Interviewer: The target is dihydrofolate reductase from Rhizobiaceae: MKPIVLIAAMDAGRAIGRGNDIPWHIPGEQKAFRELTMGNALIMGRMTFLSLPRPLQGRYCIVLSRSFASQTSEVRSAASVSEALSLASELPGSEIIIGGGQEIYELFLPLARRIHLTVLDAMFGGDRFFPFVPEDEFSICTEERVEGAIPYTRRIYERSSGFPSSL

The starting design is a 67-residue minibinder: MTDEERVLELFEEFKRLYEKAEAGDEEAKKKLKDAYEKAKNALKKSKIPYDYLKFFFMFYRGFLEAQ

Predicted structure:
């Protein structure tokens, strides 16, 4: 099974959304997202997919939804986690990327091998959250502090040694 | 029309302008901010969770950075 990788950004209180606004800006976020996802399958929810302003060149989208239907070479739909993973196994790339939102992160966190998490130095609050990362299952393998108007930390978690990633 | 349907309708106009603006169309660039604000305001009136719509925000901010 290809490793399952979550990619997210959150505030200091774990918020990933606050109503209808993003009070923060992560410089270069779009470029970083492209670099981390290029060549891979990317699983996301229906509304997250529909919020794309254009196709993601070089990525293969899988929309996890019972109310969305597409089976093109660039966009597939799946009604379950197991169906999404089966589709992703047939697509190019060495990893399976999980793009959110909250419900999608919650579904895939138990299966995840790695988490790329950007943590803002400020608390903006919100009503949507990144799920708690179990400290007994994951270790922080890298941290990079980025200074600026709102400082942030790029953090990579890997599932601890001895836990199988035999999904 | 539901709030979700209104948001999606405004997203389609934003997407049309975004594609042209990213390609360098100056008239589309002038209109893109207004289209973004209209879609954002409709989202504000809806109960659609923001985390579902992250690419809308991420891509517009990425466009501004590239200007």
């Amino acid at each position: 099974m290809k490793p399952i990788v979550l990619i997210a950004a959150m505030d200091a209180g774990r918020a990933i959304g606050r109503g209808n606004d993003i009070p923060w800006h992560i410089p270069g976020e779009q470029k970083a997202f492209r670099e981390l996802t290029m060549g891979n399958a990317l699983i996301m929810g229906r509304m997250t997919f529909l919020s794309l302003p254009r196709p993601l060149q070089g990525r293969y989208c899988i929309v996890l939804s019972r109310s969305f239907a597409s089976q093109t070479s660039e966009v597939r739909s799946a009604a379950s986690v197991s169906e999404a993973l089966s589709l992703a196994s047939e697509l190019p790339g060495s990893e399976i990327i999980i793009g959110g939102g909250q419900e999608i992160y919650e579904l895939f966190l138990p299966l995840a091998r790695r988490i790329h998490l950007t943590v803002l130095d400020a608390m903006f609050g919100g009503d949507r959250f990144f799920p708690f990362v179990p400290e007994d299952e994951f270790s922080i393998c890298t941290e990079e502090r980025v200074e600026g108007a709102i400082p942030y930390t790029r953090r990579i978690y890997e599932r601890s040694s001895g836990f199988p990633s035999s999904l | 029309m539901t709030d979700e349907e209104r948001v999606l309708e405004l997203f389609e106009e934003f997407k049309r302008l975004y594609e042209k603006a990213e390609a360098g169309d100056e008239e589309a660039k002038k209109k893109l901010k207004d289209a973004y604000e209209k879609a954002k305001n409709a989202l504000k009136k809806s109960k659609i969770p923001y985390d579902y719509l992250k690419f809308f925000f991420m891509f517009y901010r990425g466009f501004l950075e590239a200007q």

Where do they meet?

Designer: All structures and binding effects here are computed, not measured. The binder's third helix lies in a cleft lined by target I22, F33, M44, T48 and L52. Its first helix runs past target L50 to R54, and its second reaches target N20 and D21.

Interviewer: What do Y52E and K54R do together in the third helix?

Designer: The variant ranks better and becomes the parent, the design to beat. Binder E52 keeps the backbone hydrogen bonds to target T48, but gives up tyrosine's contacts with target M47 and E103 and brings a like charge near the latter. Binder R54, like the lysine, hydrogen-bonds to target G99 and Y105. These contacts don't explain the gain, and neither replacement can be credited alone.

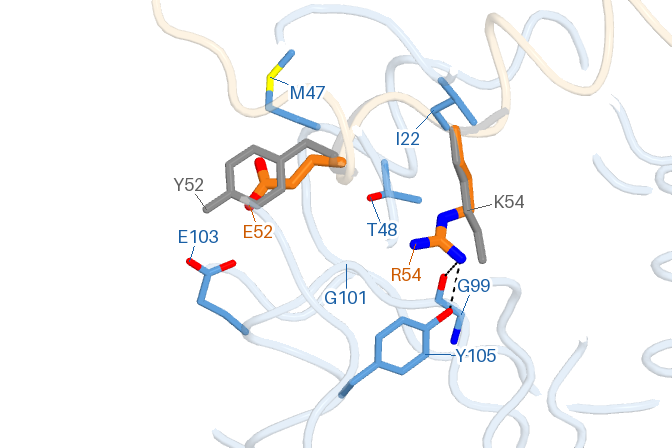
Y52E and K54R near target T48, G99, E103 and Y105, with old side chains gray, new ones orange and target residues blue. These views use one predicted model apiece and draw its polar contacts as dashes; the discussion ignores those that don't recur across predictions.

Interviewer: And E19Q, in the first helix?

Designer: It ranks far worse. The glutamate lies against target R54, whereas the variant cannot be placed reliably. Losing a negative charge beside that arginine may matter, but this is uncertain.

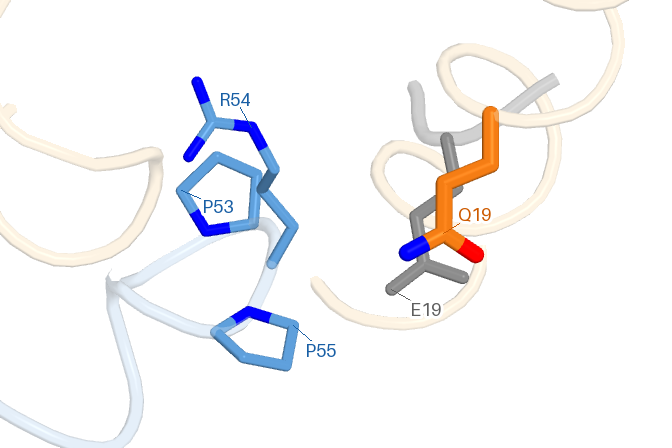
E19Q laid onto the parent's pose, beside target P53, R54 and P55.

Interviewer: What about F11L, in the same helix?

Designer: It is expected to be a much stronger binder and is carried forward. Phenylalanine rests on target S51, while leucine only grazes target L50 and S51. A smaller side chain may let the rest of the binder settle better, and binder Y50 does gain contact with target I22.

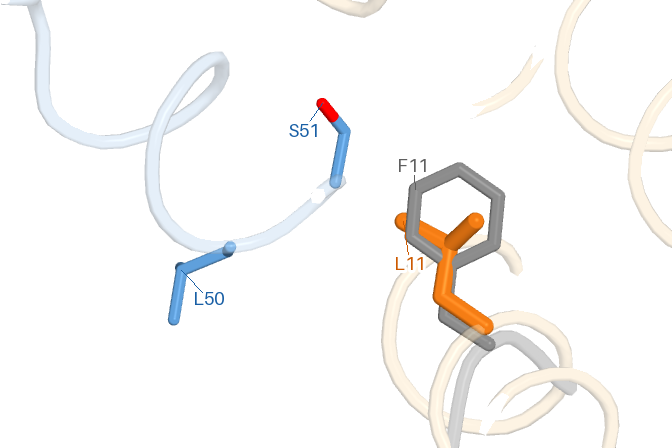
F11L beside target L50 and S51.

Interviewer: How does F55W fare in the third helix?

Designer: It is predicted to be strongly deleterious. Phenylalanine sits among target F33, M44, T48 and L52. Tryptophan also reaches target L42 and G99, but neighboring binder F56 loses its backbone hydrogen bond to target S51. The larger ring probably pushes the helix out of position.

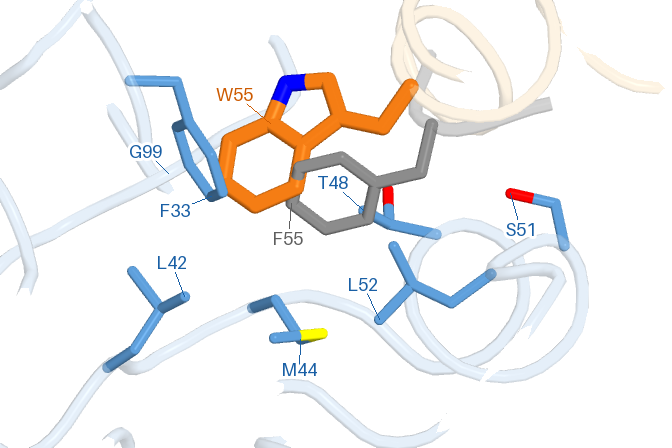
F55W among target F33, L42, M44, T48 and L52.

Interviewer: And F57Q, two residues along?

Designer: By the model, it is far less likely to bind. Phenylalanine covers target I22, and with glutamine no dependable pose emerges. A polar amide presumably makes a poor partner for that hydrophobic side chain.

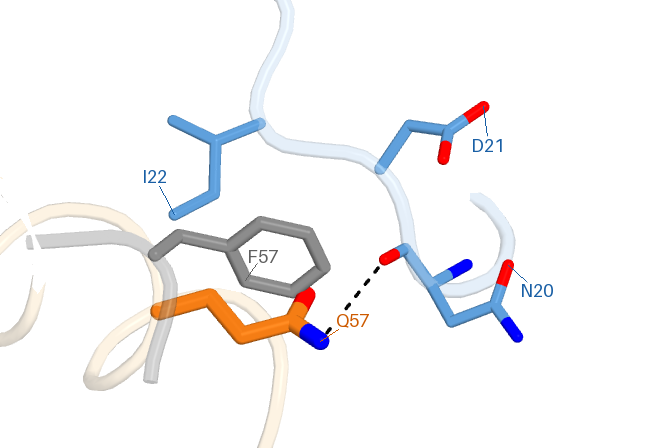
F57Q near target N20, D21 and I22.

Interviewer: What does L43Y do in the second helix?

Designer: It ranks worse. Tyrosine presses against target N20, which leucine hardly reaches, but the third helix loses contacts with target M47 and I22. The added bulk may disturb the fit in the cleft.

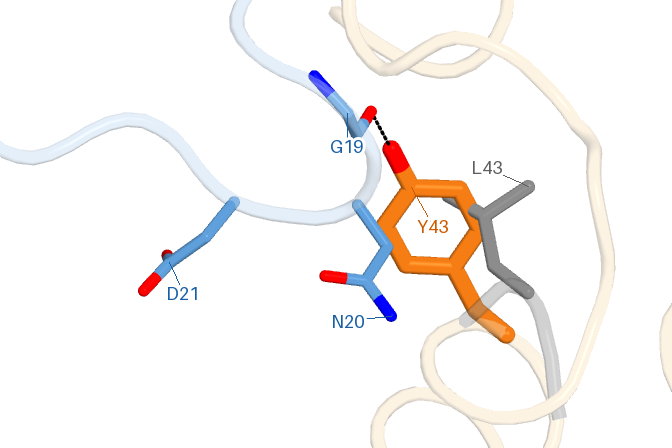
L43Y beside target G19, N20 and D21.

Interviewer: Back in the third helix, what about L53A?

Designer: That variant is far inferior by the score. Leucine spans target M47 and S51, while alanine only brushes the serine, probably leaving the hydrophobic methionine poorly covered.

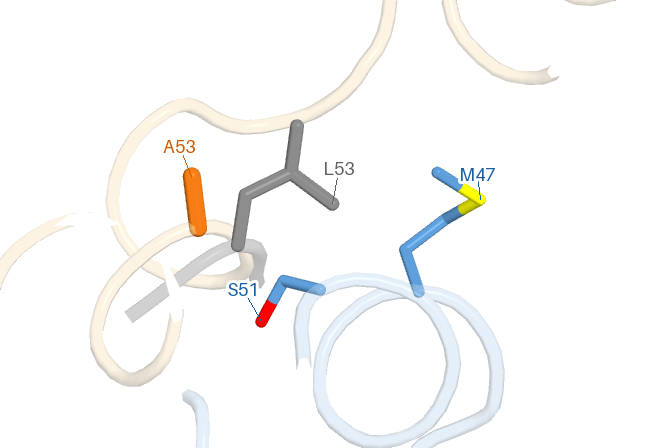
L53A beside target M47 and S51.

Interviewer: And Y50A, at the start of that helix?

Designer: It is predicted to be beneficial and gives the new parent. Tyrosine lies along the target loop from G19 to I22. Alanine still touches target N20 and D21 and adds a hydrogen bond between its backbone and that of target G19. The backbones of binder L43 and I48 also bond to target N20, suggesting that removing the ring lets the loop approach.

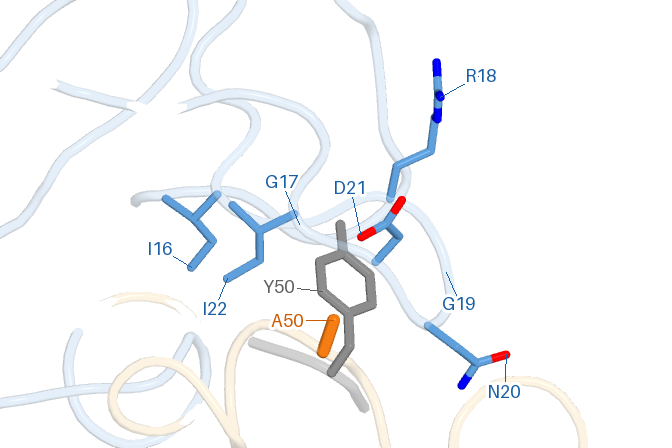
Y50A against the target stretch from I16 to I22.

Interviewer: What happens with F57K?

Designer: It ranks far worse. Lysine exchanges the ring's packing against target D21 and I22 for hydrogen bonds to the backbone of target I22 and W24. Binder K40 also loses its salt bridge to target D21. Together with the glutamine result, this suggests that the position needs hydrophobic contact.

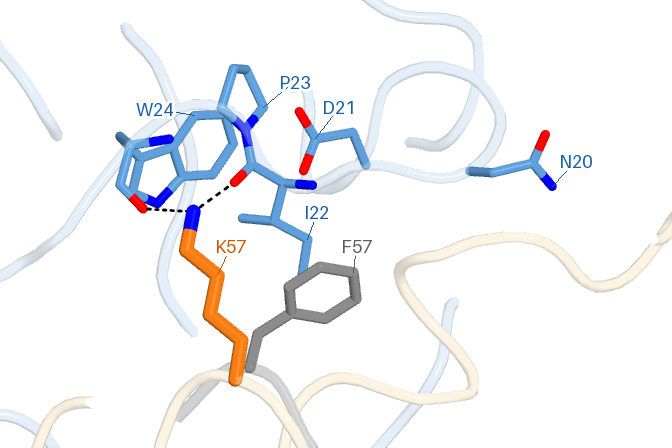
F57K near target D21, I22 and W24.

Interviewer: How about M58H with F59K, further along the helix?

Designer: The expectation is a much weaker binder. Of methionine's target partners, E29, Q30 and F33, histidine keeps only the first. Lysine hydrogen-bonds to target Q30 but loses phenylalanine's contacts with target L52 and L56. Lost hydrophobic packing is a plausible cause, though the two effects can't be separated.

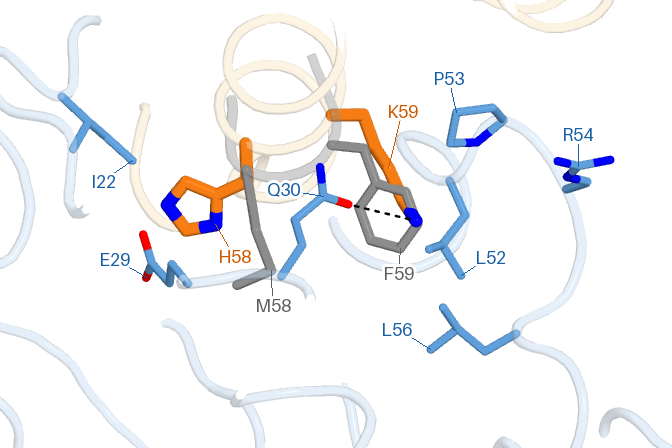
M58H and F59K near target E29, Q30, L52, P53 and L56.

Interviewer: And the binder replacements R54W and F56S together?

Designer: The pair ranks worse. Tryptophan reaches target F33 and keeps the hydrogen bond to target G99, but loses those arginine makes to target I7 and Y105. Serine preserves the backbone bond to target S51 and adds another hydrogen bond there. Either replacement could be responsible.

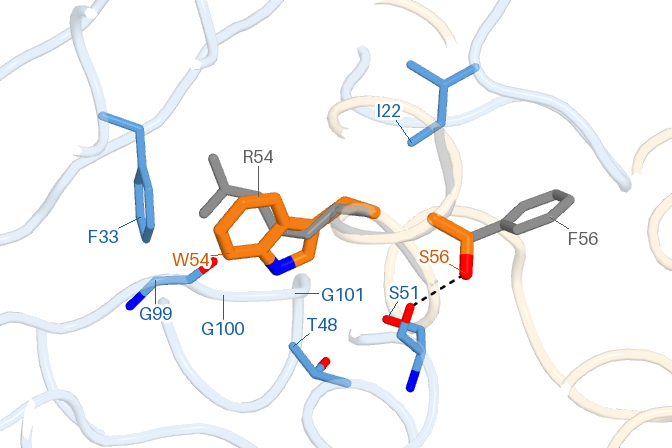
R54W and F56S near target F33, T48, S51 and G99.

Interviewer: What does D51S do, early in the third helix?

Designer: It is predicted to be neutral, so the parent stays. Serine still touches target I16, but lacks aspartate's salt bridge to target R128 and hydrogen bond to target Q102. Those polar links appear dispensable.

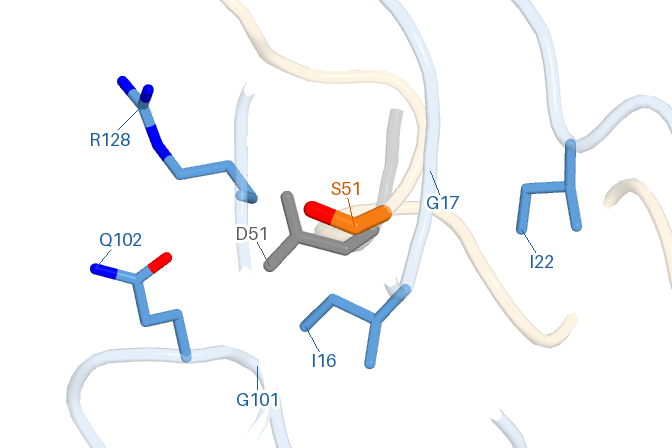
D51S near target I16, Q102 and R128.

Interviewer: And F56G?

Designer: The model makes it far less likely to bind. The backbone hydrogen bond to target S51 disappears, and binder F14, Y18 and E22 lose packing against target P53 and R54. Although phenylalanine binds here through its backbone, flexible glycine may weaken the helix that holds that backbone in place.

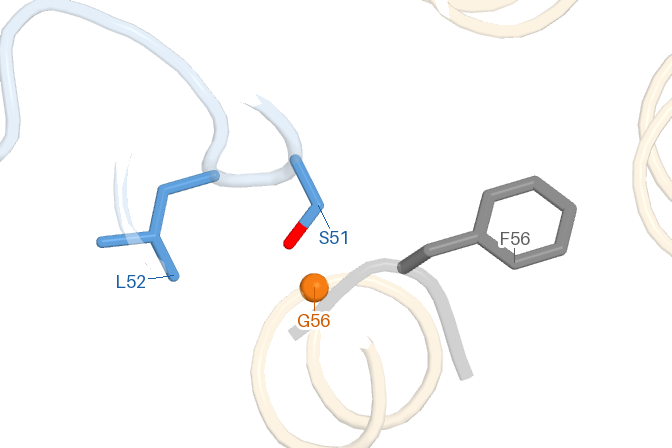
F56G beside target S51 and L52.

Interviewer: How does D51W compare with the parent?

Designer: By the score, it is inferior. Tryptophan lies against target I16, G101, Q102 and R128 without aspartate's polar links. Since serine loses those at no apparent cost, bulk is the likelier problem.

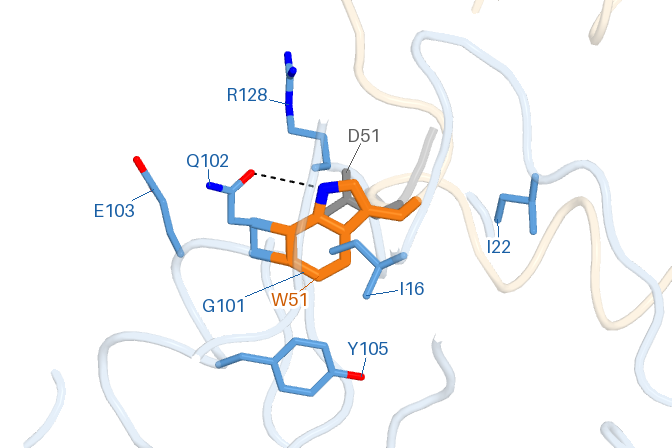
D51W among target I16, G101, Q102 and R128.

Interviewer: What about M58Q with G62Y, a helical turn apart?

Designer: This variant ranks worse. Glutamine loses methionine's contact with target F33, while tyrosine leans on target Q30, which glycine scarcely meets. The first helix also loses contacts with target P53 and R54. Added polarity, added bulk or both could be at fault.

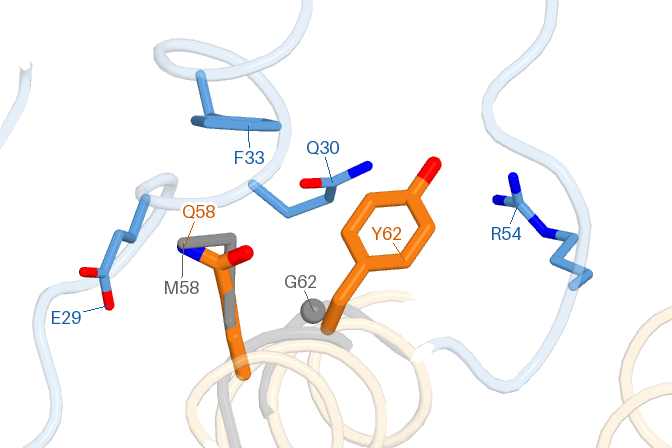
M58Q and G62Y near target E29, Q30 and F33.

Interviewer: And R54Y in the binder?

Designer: It ranks about the same and isn't kept. Arginine hydrogen-bonds to target Y105 and the backbones of target I7 and G99, whereas tyrosine bonds to and rests against target E29. One set of polar partners may substitute for the other.

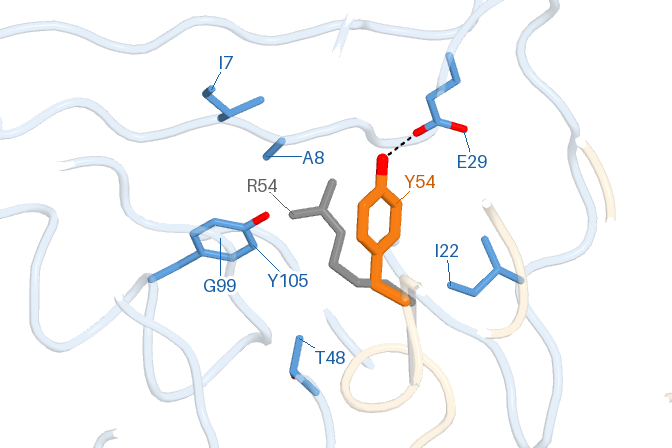
R54Y among target I7, E29, G99 and Y105.

Interviewer: What does reversing a charge with E52K do?

Designer: The prediction is neutral, and glutamate stays. Glutamate forms a salt bridge with target R128 but lies near negative target E103, while lysine instead meets a like charge in that arginine. Both keep the backbone bonds to target T48, so this mixed patch seems to favor neither charge.

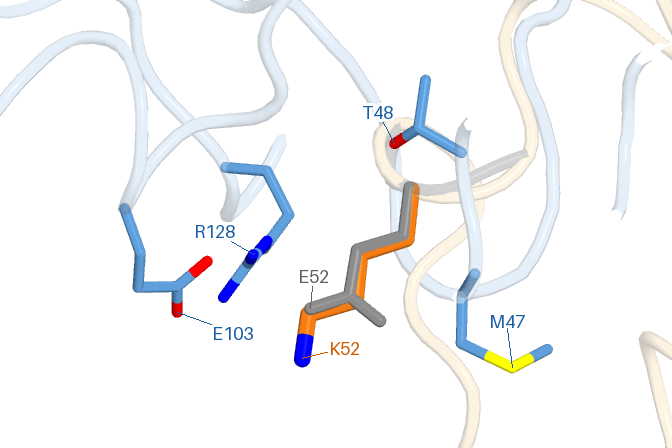
E52K near target T48, E103 and R128.

Interviewer: Which design is best overall?

Designer: The one carrying F11L, Y50A, Y52E and K54R. It ranks far better than the start, and its interface is predicted with confidence: MTDEERVLELLEEFKRLYEKAEAGDEEAKKKLKDAYEKAKNALKKSKIPADELRFFFMFYRGFLEAQ

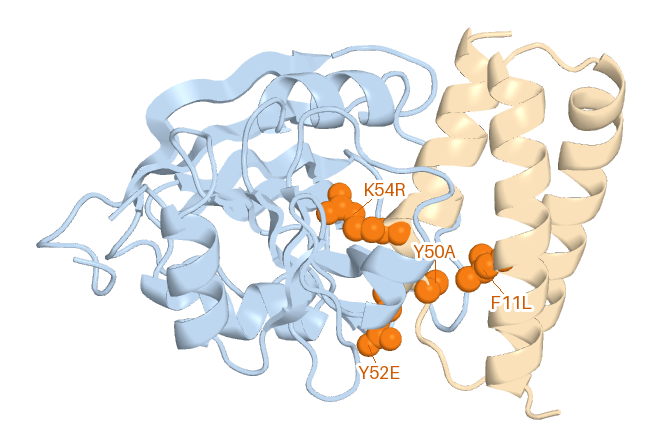
The final complex, with the target pale blue, the binder pale orange and side chains that differ from the start as orange spheres.

Interviewer: What does this target want from a binder?

Designer: The predictions favor a helix that fills the cleft with well-fitted hydrophobic side chains: binder L53 against target M47, binder F55 among target F33, M44 and L52, and binder F57 over target I22. Binder M58 and F59 probably contribute too, though they change only in paired replacements.

Elsewhere on the binder, they favor alanine at 50 and leucine at 11 over aromatic rings, and keeping E19 and F56. Position 54 accepts hydrogen-bonding arginine or tyrosine, 51 accepts aspartate or serine, and 52 takes either charge. They disfavor polar residues at 57, alanine at 53, glycine at 56, and extra bulk at 43, 51 or 55, even when that bulk adds local contacts.